Mutating a nanobody against an MpsC domain-containing protein

The target is a Na+-translocating membrane potential-generating system MpsC domain-containing protein from Leptolyngbyaceae, or possibly one domain of it. The site is mostly helical, with a small contribution from loops, and mixes hydrophobic side chains with polar and charged ones. All the structures and binding effects here are computed, and none has been measured.

Target sequence: MEGTVSNPPIVSSAASSSTASQTAGQLEREISQKMQALYKQQLGHQPGKVSCQLFDATLVVVLEDSITQPEQLLLEKGQTKLAEQVRADLSQAMMSPVKSLIESILNVEVLDLLSDATIKTKRTGIIAVLSHTPEVRNPEAIPKIKK

Starting binder, a 126-residue nanobody: QVQLQESGGGLVMTGGSLRLSCAVSGRTFSMIFVAWFRQAPGKEREFVSGMMPAIGKTYSADSVKDRFTISRDKTKNTVYLQMNSLKPEDTAVYYCAAFVRVRLPGSNDYTEKLYWGQGTQVTVSS

In silico complex, binder last:
């Protein structure tokens, strides 16, 4: 009696790893790490901490210690308006790379990208409006907007 | 380490022009921000003009806007300040400063460091 074993080795633990999507937390961690590297590469200054959270079809990102040393020098030398102008120019320059990074990791379209910074406290905030909630292995872990 | 060497200062008549140069030597990966500052006797060092090469933007203090232009020659790793329509109040020691990416000691990673040159005297006579 040769009962056909239907459990193929192809769909074992390794196959499960190859067919599973990432968790929301894994995607958020990947975005945080790659966002930190992106800012270092593009602006020459690495933020101290990057936090992000999916919330329905929205991604919220906060970058700590994100103000570049040139901006701080301009502030020290009494050039507040120039420091603000530099911050605005840097934010504009980062819009496209940040959008591309989010889209590539979450595999969704970014419909709108809102960004602002507070120079005094050295924080940058980003809100990305997504075309839809990203597909994740644990969809219940993504908070939803109440109706 | 990185060194900055200014040149091109001197004596010039009111209304004249000078071009200052800042040669950057040593191992760097990129210039993040490069600028000229100046210090007249008895005054604090003040910002004159600067640039962020990665985004192609330049910035100037209001007192020199329209008269001074900062530029860069990537092939010579040199930064310039073209000074036109010079006035006696432009008399100062001019310093270049650069935030550059340099390799962290014992690492494949990088950090930003601020370097200053020794300065070059510009004197504008009546």
């Amino acid at each position: 009696m040769e009962g056909t074993v239907s459990n193929p080795p192809i769909v074992s633990s390794a196959a499960s790893s190859s067919t599973a999507s990432q968790t929301a937390g894994q995607l958020e961690r990947e975005i945080s790490q790659k966002m930190q590297a992106l800012y270092k590469q593009q602006l020459g200054h690495q933020p101290g901490k990057v936090s992000c959270q999916l919330f329905d079809a929205t991604l919220v990102v906060v970058l700590e210690d994100s103000i570049t040393q040139p901006e701080q020098l301009l502030l020290e030398k009494g050039q507040t308006k120039l420091a603000e102008q530099v911050r605005a120019d840097l934010s504009q320059a980062m819009m496209s790379p940040v959008k591309s990074l989010i889209e590539s990791i979450l595999n969704v379209e970014v419909l709108d990208l809102l960004s602002d910074a507070t120079i005094k406290t050295k924080r940058t905030g980003i809100i990305a409006v997504l075309s839809h909630t990203p597909e994740v292995r644990n969809p219940e872990a993504i908070p939803k907007i109440k109706k | 380490q990185v060194q900055l060497q200014e040149s091109g200062g001197g004596l010039v008549m009111t209304g004249g022009s000078l071009r200052l140069s800042c040669a950057v030597s040593g191992r760097t990966f990129s210039m993040i921000f490069v600028a000229w500052f100046r210090q007249a006797p008895g005054k604090e060092r003040e910002f004159v003009s600067g640039m962020m090469p990665a985004i192609g933007k330049t910035y100037s203090a209001d007192s020199v806007k329209d008269r001074f232009t900062i530029s860069r020659d990537k092939t010579k790793n040199t930064v310039y300040l073209q000074m036109n329509s010079l006035k006696p109040e432009d008399t100062a020691v001019y310093y270049c400063a650069a935030f550059v990416r340099v390799r962290l000691p014992g690492s494949n990673d990088y950090t930003e460091k601020l370097y200053w040159g020794q300065g070059t005297q510009v004197t504008v006579s009546s």

Numbering runs sequentially along each chain and follows no antibody scheme. At the outset, the binder's framework residues F37 and F47 cover target L73, L74, K77, Q79 and L82. In CDR2, M52, I55, K57 and Y59 lie along the target helix from Q85 to A93. F33 of CDR1 and F99 of CDR3 both meet target P70, while binder D109 pairs with target K40. Each round mutates the best design so far, which I call the baseline.

Round 1 brings I32V, M52L and R101K, and the prediction is that binding goes down. Binder residue 32 shifts from target G44 to P70, and L52 keeps the methionine's contacts with target P70 and L90. K101 settles against target G44, where the arginine only grazed K40, Q41 and G44, and binder E112 loses its own G44 contact. These conservative swaps reshuffle the packing around one glycine, but none can be blamed individually.

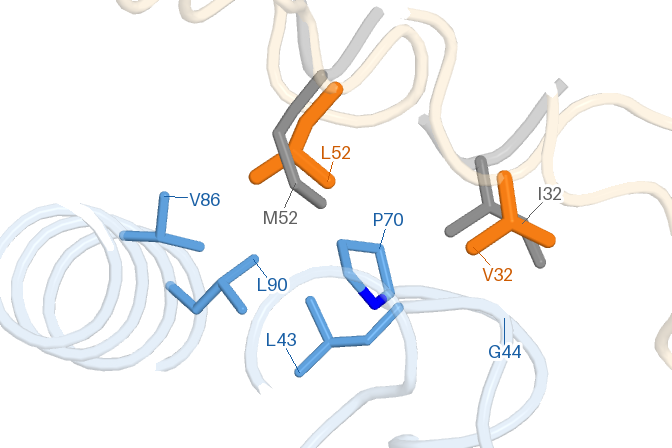
M52L and I32V near target L43, G44, P70, V86 and L90, with old side chains gray, new ones orange and target residues blue. Each close-up shows one of several predicted models, with close polar atoms joined by dashes; the text counts only contacts that most of the models share.

Round 2 pairs I32S with Y59Q, which in silico should lower affinity sharply. The binder can no longer be placed reliably on the target. In the baseline, I32 touches target G44, and Y59 lies on target Q85 and V86 while hydrogen bonding to D89. Both mutations give up nonpolar surface, and either could be responsible.

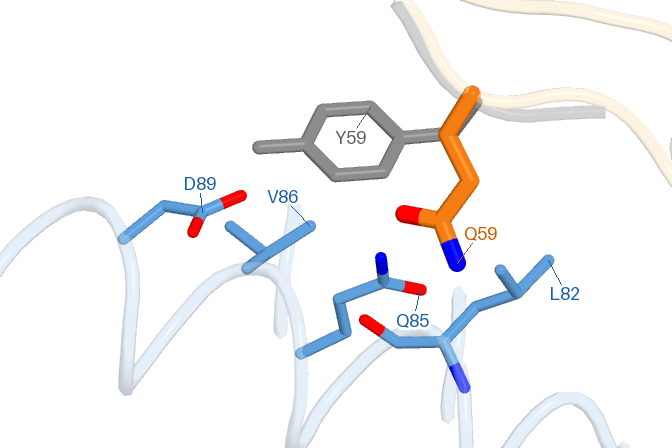
Y59Q laid onto the baseline pose, beside target L82, Q85, V86 and D89.

In round 3, L114W alone is predicted to make a far better binder than the baseline. The leucine, in CDR3, had no persistent contact with the target. The tryptophan rests on target P70 and L73 and hydrogen bonds to Q69, and binder R101 gains a hydrogen bond to the backbone of target Q41. The indole presumably spans a gap that leucine cannot, offering a broad face to the hydrophobic patch. This becomes the baseline.

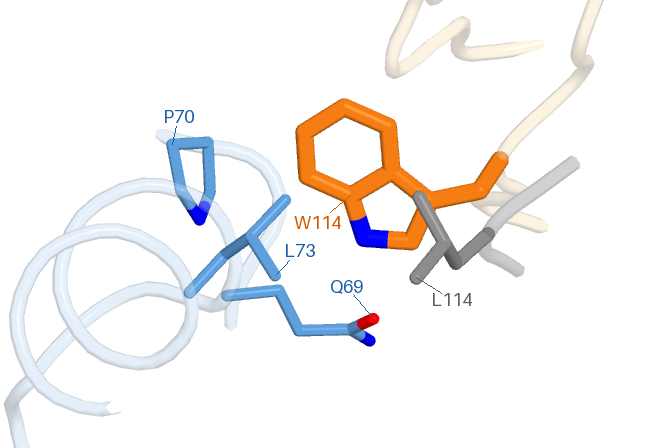
L114W with target Q69, P70 and L73.

For round 4, Y59N in CDR2, the computed call is a steep drop in binding. The tyrosine covered target L82, Q85 and V86 and bonded to D89, whereas the asparagine variant has no convincing bound arrangement. This time the position is isolated. Asparagine can make hydrogen bonds, but it is probably too short to lie along the helix and still reach the aspartate.

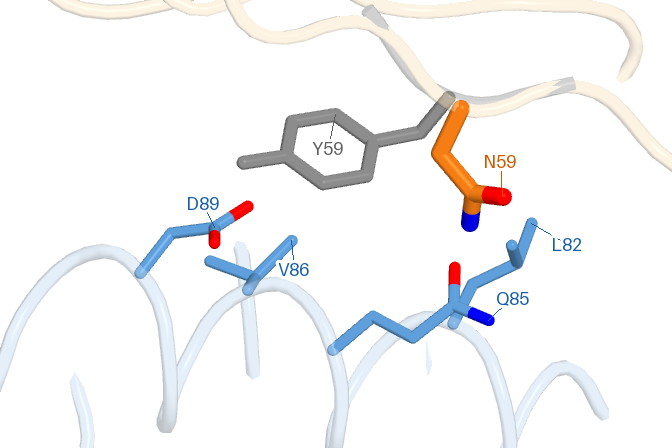
Y59N laid onto the baseline pose, beside target L82, Q85, V86 and D89.

Round 5 combines I55R and Y110H, and the modelled affinity falls a long way. Binder I55 had leaned on target D89, and Y110, in CDR3, had just brushed target K40. You might expect an arginine near an aspartate to pay off, but the complex is too uncertain to show a salt bridge or to tell which mutation does the damage.

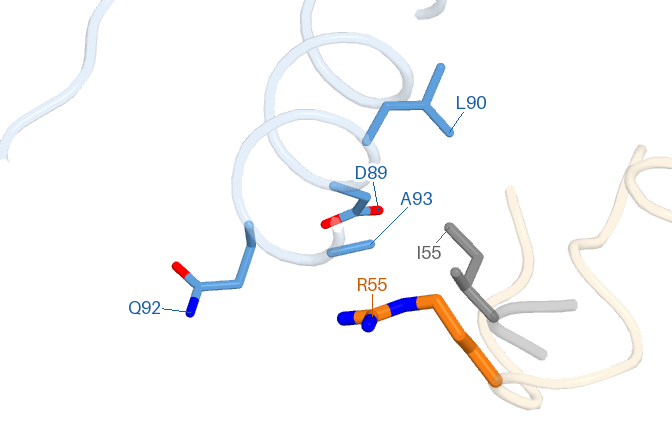
I55R with target D89, L90, Q92 and A93.

Round 6 makes F33M, I55M and F99I, which are predicted to leave a much poorer binder. No dependable pose emerges. Both phenylalanines had sat on target P70, with F99 also reaching target G44 and Q69, and I55 touched target D89. Aromatic rings stack well on proline, so losing two at once is a plausible cause, though I55M may contribute.

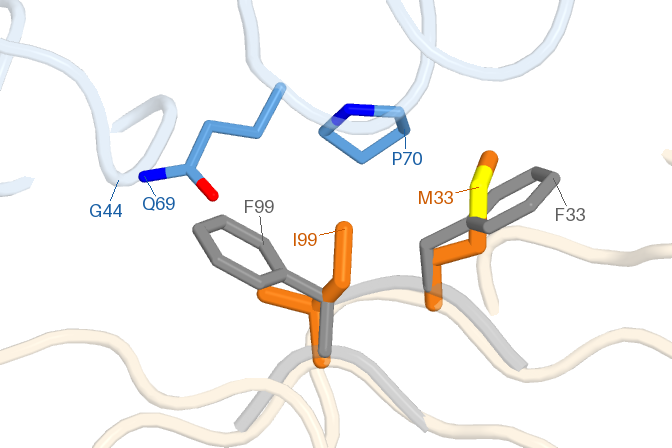
F99I and F33M laid onto the baseline pose, near target G44, Q69 and P70.

Round 7 tries F99V with W114R, and predicted binding is down. V99 keeps target Q69 and P70 but loses G44. R114 preserves the hydrogen bond to target Q69 and the contact with L73, and adds a salt bridge to E76, but it leaves P70. Binder I32 and F33 pick up contacts, while F37 comes off target L73. The new charge pair apparently does not make up for the lost aromatic packing.

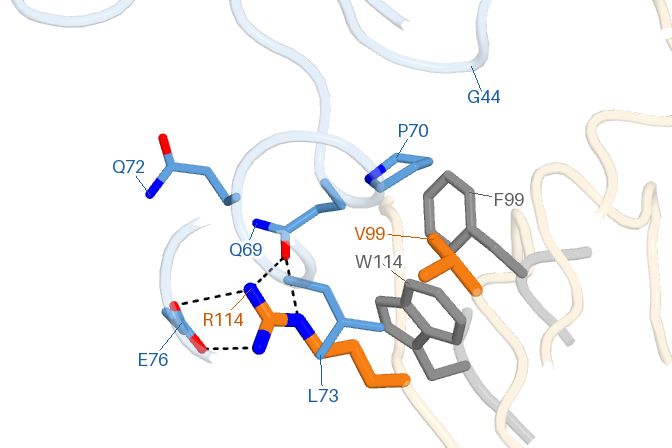
W114R and F99V with target G44, Q69, P70, Q72, L73 and E76.

Round 8 introduces F99N and E112V in CDR3, which in silico should raise affinity. N99 gives up target G44, stays on P70 and hydrogen bonds to Q69. V112 keeps the glutamate's contact with target G44 and adds Q69, both by packing and through a backbone hydrogen bond. Binder W114 loses its bond to that glutamine, but D109 regains its salt bridge with target K40, and binder Y110 bonds to the K40 backbone. The loop seems better matched to this polar area, although the credit cannot be divided. Both mutations are carried forward.

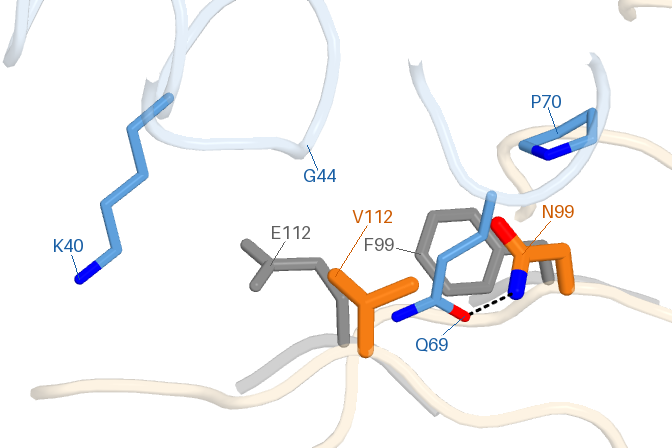
F99N and E112V with target K40, G44, Q69 and P70.

In round 9, Y110F is predicted to leave the binder essentially unchanged. The hydrogen bond to the backbone of target K40 goes, while the ring stays against K40 and also meets Q41. The hydroxyl looks dispensable, or its loss is offset by packing. The baseline keeps its tyrosine.

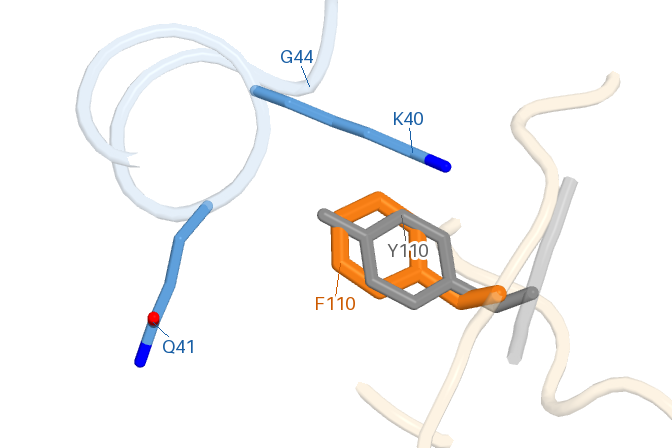
Y110F with target K40, Q41 and G44.

Round 10 takes Y110F together with P53V and R103S, and the computed call is that binding is up. F110 again forgoes the backbone bond, now lying across target K40, Q41 and G44, and binder M52 recovers its contact with target P70. Binder positions 53 and 103 have no lasting target contact before or after. Since Y110F alone was neutral, one or both may act through loop shape, but the contacts do not establish that. All three enter the baseline.

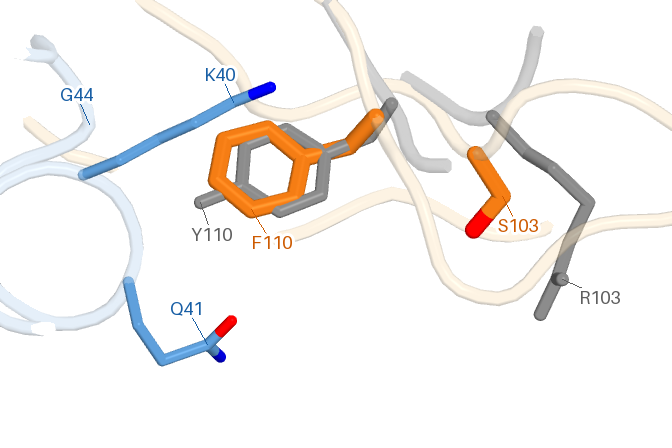
Y110F and R103S, shown with target K40, Q41 and G44.

Round 11 makes F33R, F110E and V112I, which by calculation should weaken affinity greatly. The variant finds no well-defined position on the target. Charges replace the rings that covered target P70 and the K40, Q41 and G44 patch, and a larger side chain replaces the valine beside target G44 and Q69. Burying charge is costly, which makes it my first suspect.

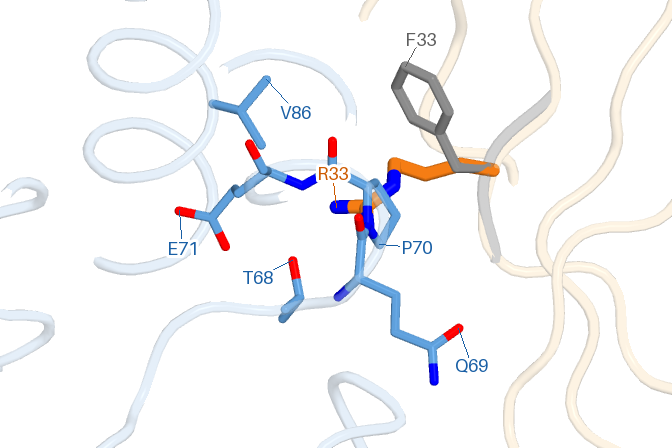
F33R laid onto the baseline pose, near target T68, Q69, P70, E71 and V86.

In round 12, T28G, A54L and K57S are expected to give a binder about as good as the baseline. Binder position 28, in CDR1, stays out of the interface. In CDR2, L54 reaches target L43 where alanine had no stable contact, while S57 retains only a trace of the lysine's contact with target D89. Gain and loss may cancel, and none of the three is kept.

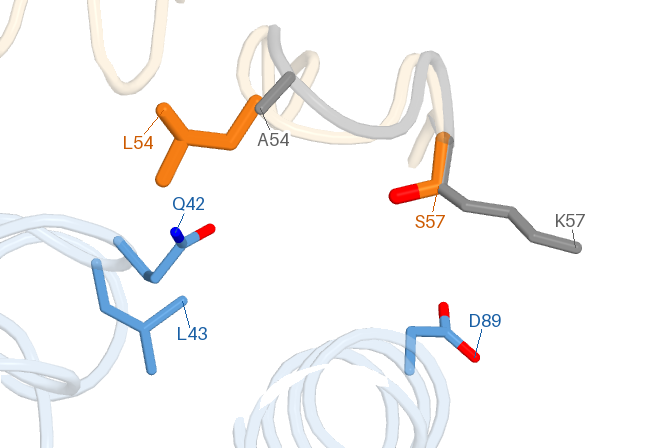
A54L and K57S with target Q42, L43 and D89.

Round 13 is V112H, and modelled binding goes down. The histidine bonds to the backbone of target G44 and touches H45 and Q69, but the valine's backbone bond to Q69 is gone. Binder R101 also loses its bonds to the backbone of target Q41 and Q42, and D109 its salt bridge to target K40. Despite added contacts from binder I32 and I55, fitting the ring seems to unsettle CDR3.

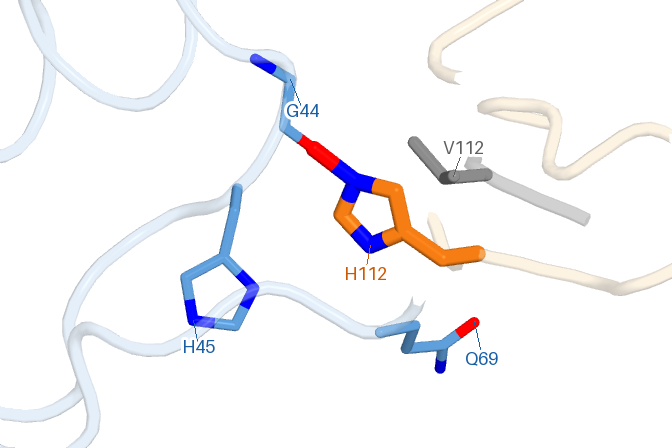
V112H with target G44, H45 and Q69.

Round 14 tries V112L, which in silico should lower affinity. Leucine touches target G44 and Q69 as valine does, but lacks the backbone hydrogen bond to Q69. Taken with the histidine, this suggests that a compact side chain lets the binder's main chain approach the glutamine.

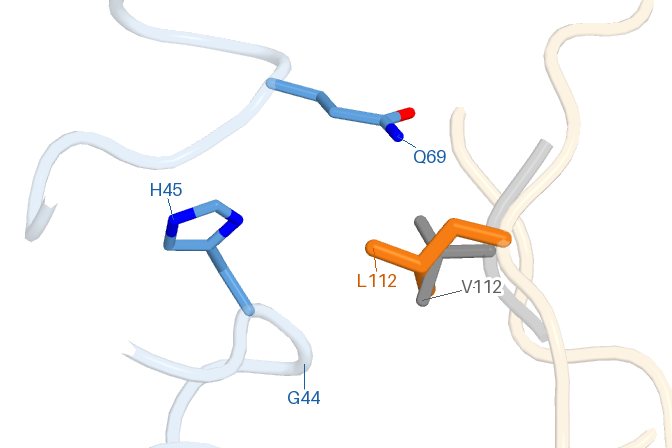
V112L with target G44, H45 and Q69.

In round 15, I55Q and N99H are predicted to make a poorer binder. Q55 moves from target D89 to L90. H99 stays against target Q69 and P70 without the asparagine's hydrogen bond, and binder V112 loses its bond to Q69 too. Binder M52 and F110 slip off target P70 and G44, respectively. The weakened network around the glutamine is a likely cause, though I55Q may share the blame.

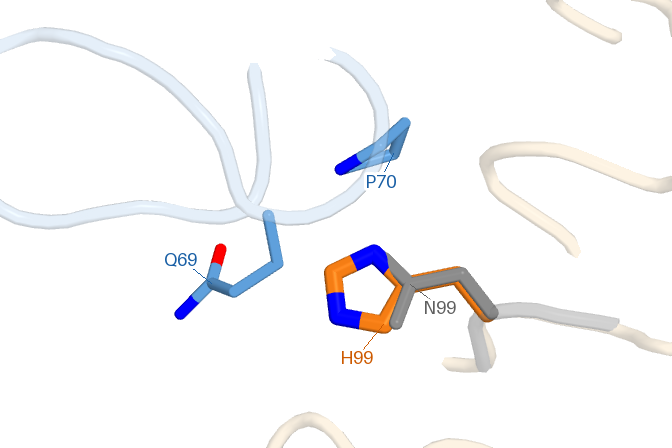
N99H with target Q69 and P70.

For round 16, with M52Y, R101I and W114Y, the prediction is that binding is far down. Y52 retains target P70, V86 and L90 and adds a bond to the L43 backbone. However, I101 cannot replace the arginine's bonds to target Q41 and Q42, and Y114 holds target Q69 and L73 but not P70. Binder F110 also leaves target G44, and V112 lets go of target Q69. The losses across CDR3 appear to outweigh anything gained in CDR2.

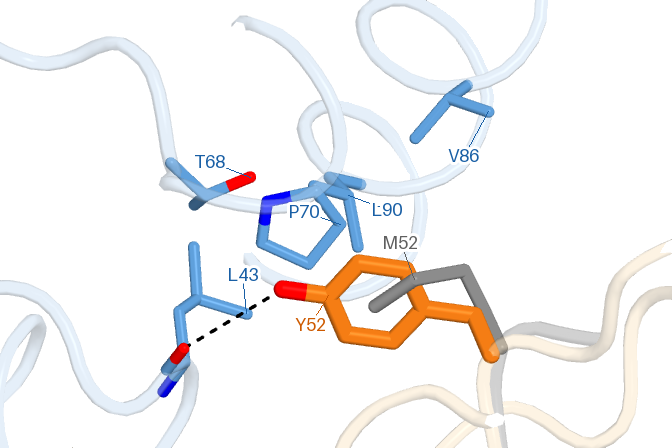
M52Y with target L43, T68, P70, V86 and L90.

Round 17 makes S107T, which by calculation should not appreciably alter affinity. Neither residue at this CDR3 position engages the target consistently, so the extra methyl group presumably has little to act on. The serine stays.

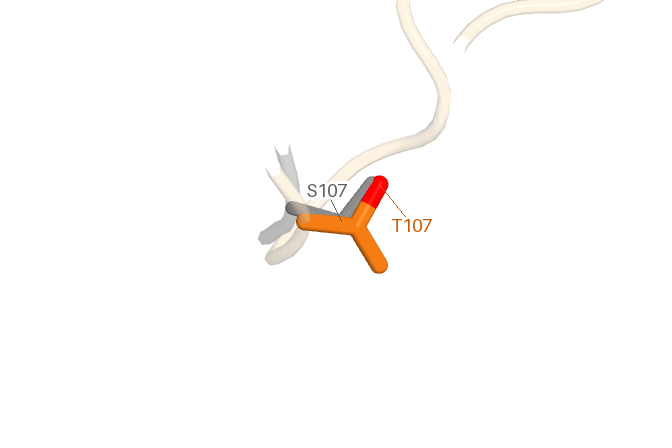
S107T, with no target residue near enough to draw.

Round 18 combines F33L, Y59S and K113R, and the predicted result is a far poorer binder. Its placement on the target is unresolved. Binder K113 had only skimmed target Q69, whereas F33 covered target P70 and Y59 engaged target Q85, V86 and D89. Given round 4, losing the tyrosine could be enough, but the other mutations are not cleared.

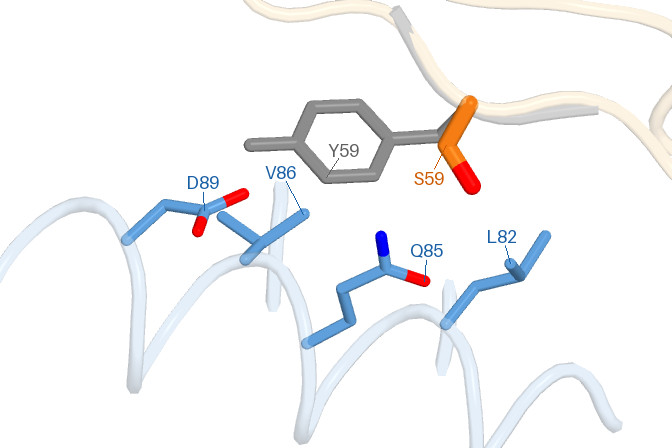
Y59S laid onto the baseline pose, beside target L82, Q85, V86 and D89.

The best design overall is the one from round 10, carrying P53V, F99N, R103S, Y110F, E112V and L114W. It is predicted to bind far better than the starting nanobody, and its interface is modelled with confidence.

Final sequence: QVQLQESGGGLVMTGGSLRLSCAVSGRTFSMIFVAWFRQAPGKEREFVSGMMVAIGKTYSADSVKDRFTISRDKTKNTVYLQMNSLKPEDTAVYYCAANVRVSLPGSNDFTVKWYWGQGTQVTVSS

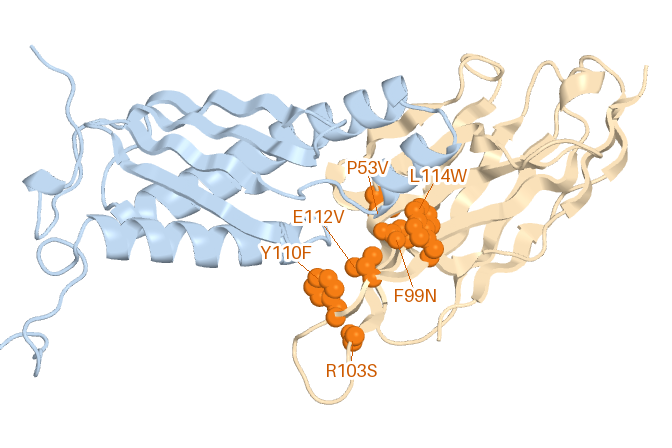
The whole final complex, with the target pale blue, the binder pale orange and the side chains that differ from the start as orange spheres.

For this target, the predictions favor broad hydrophobic cover around P70 and the neighboring leucines. The clearest single gain is tryptophan at binder position 114, against target Q69, P70 and L73. Binder F33 and M52 share the proline, and framework F37 and F47 extend the cover, although those two were never varied. Along the target helix bearing V86 and D89, the predictions favor tyrosine at binder position 59, which supplies both a ring and a hydrogen bond, with I55 and K57 alongside.

On the polar side of the site, the preferred arrangement has asparagine at binder position 99 and a compact valine at 112, both hydrogen bonding to target Q69, the valine through its backbone. Binder R101 bonds to the backbone of target Q41 and Q42, D109 pairs with target K40, and either phenylalanine or tyrosine at binder position 110 lies against that lysine.

The predictions argue against shortening binder Y59 or enlarging V112. On evidence from combined mutations only, they also discourage replacing binder F33, I55 or R101, or putting charges where rings cover the target. An added hydrogen bond or salt bridge is not expected to help when it comes at the cost of the surrounding packing and CDR3 bonds.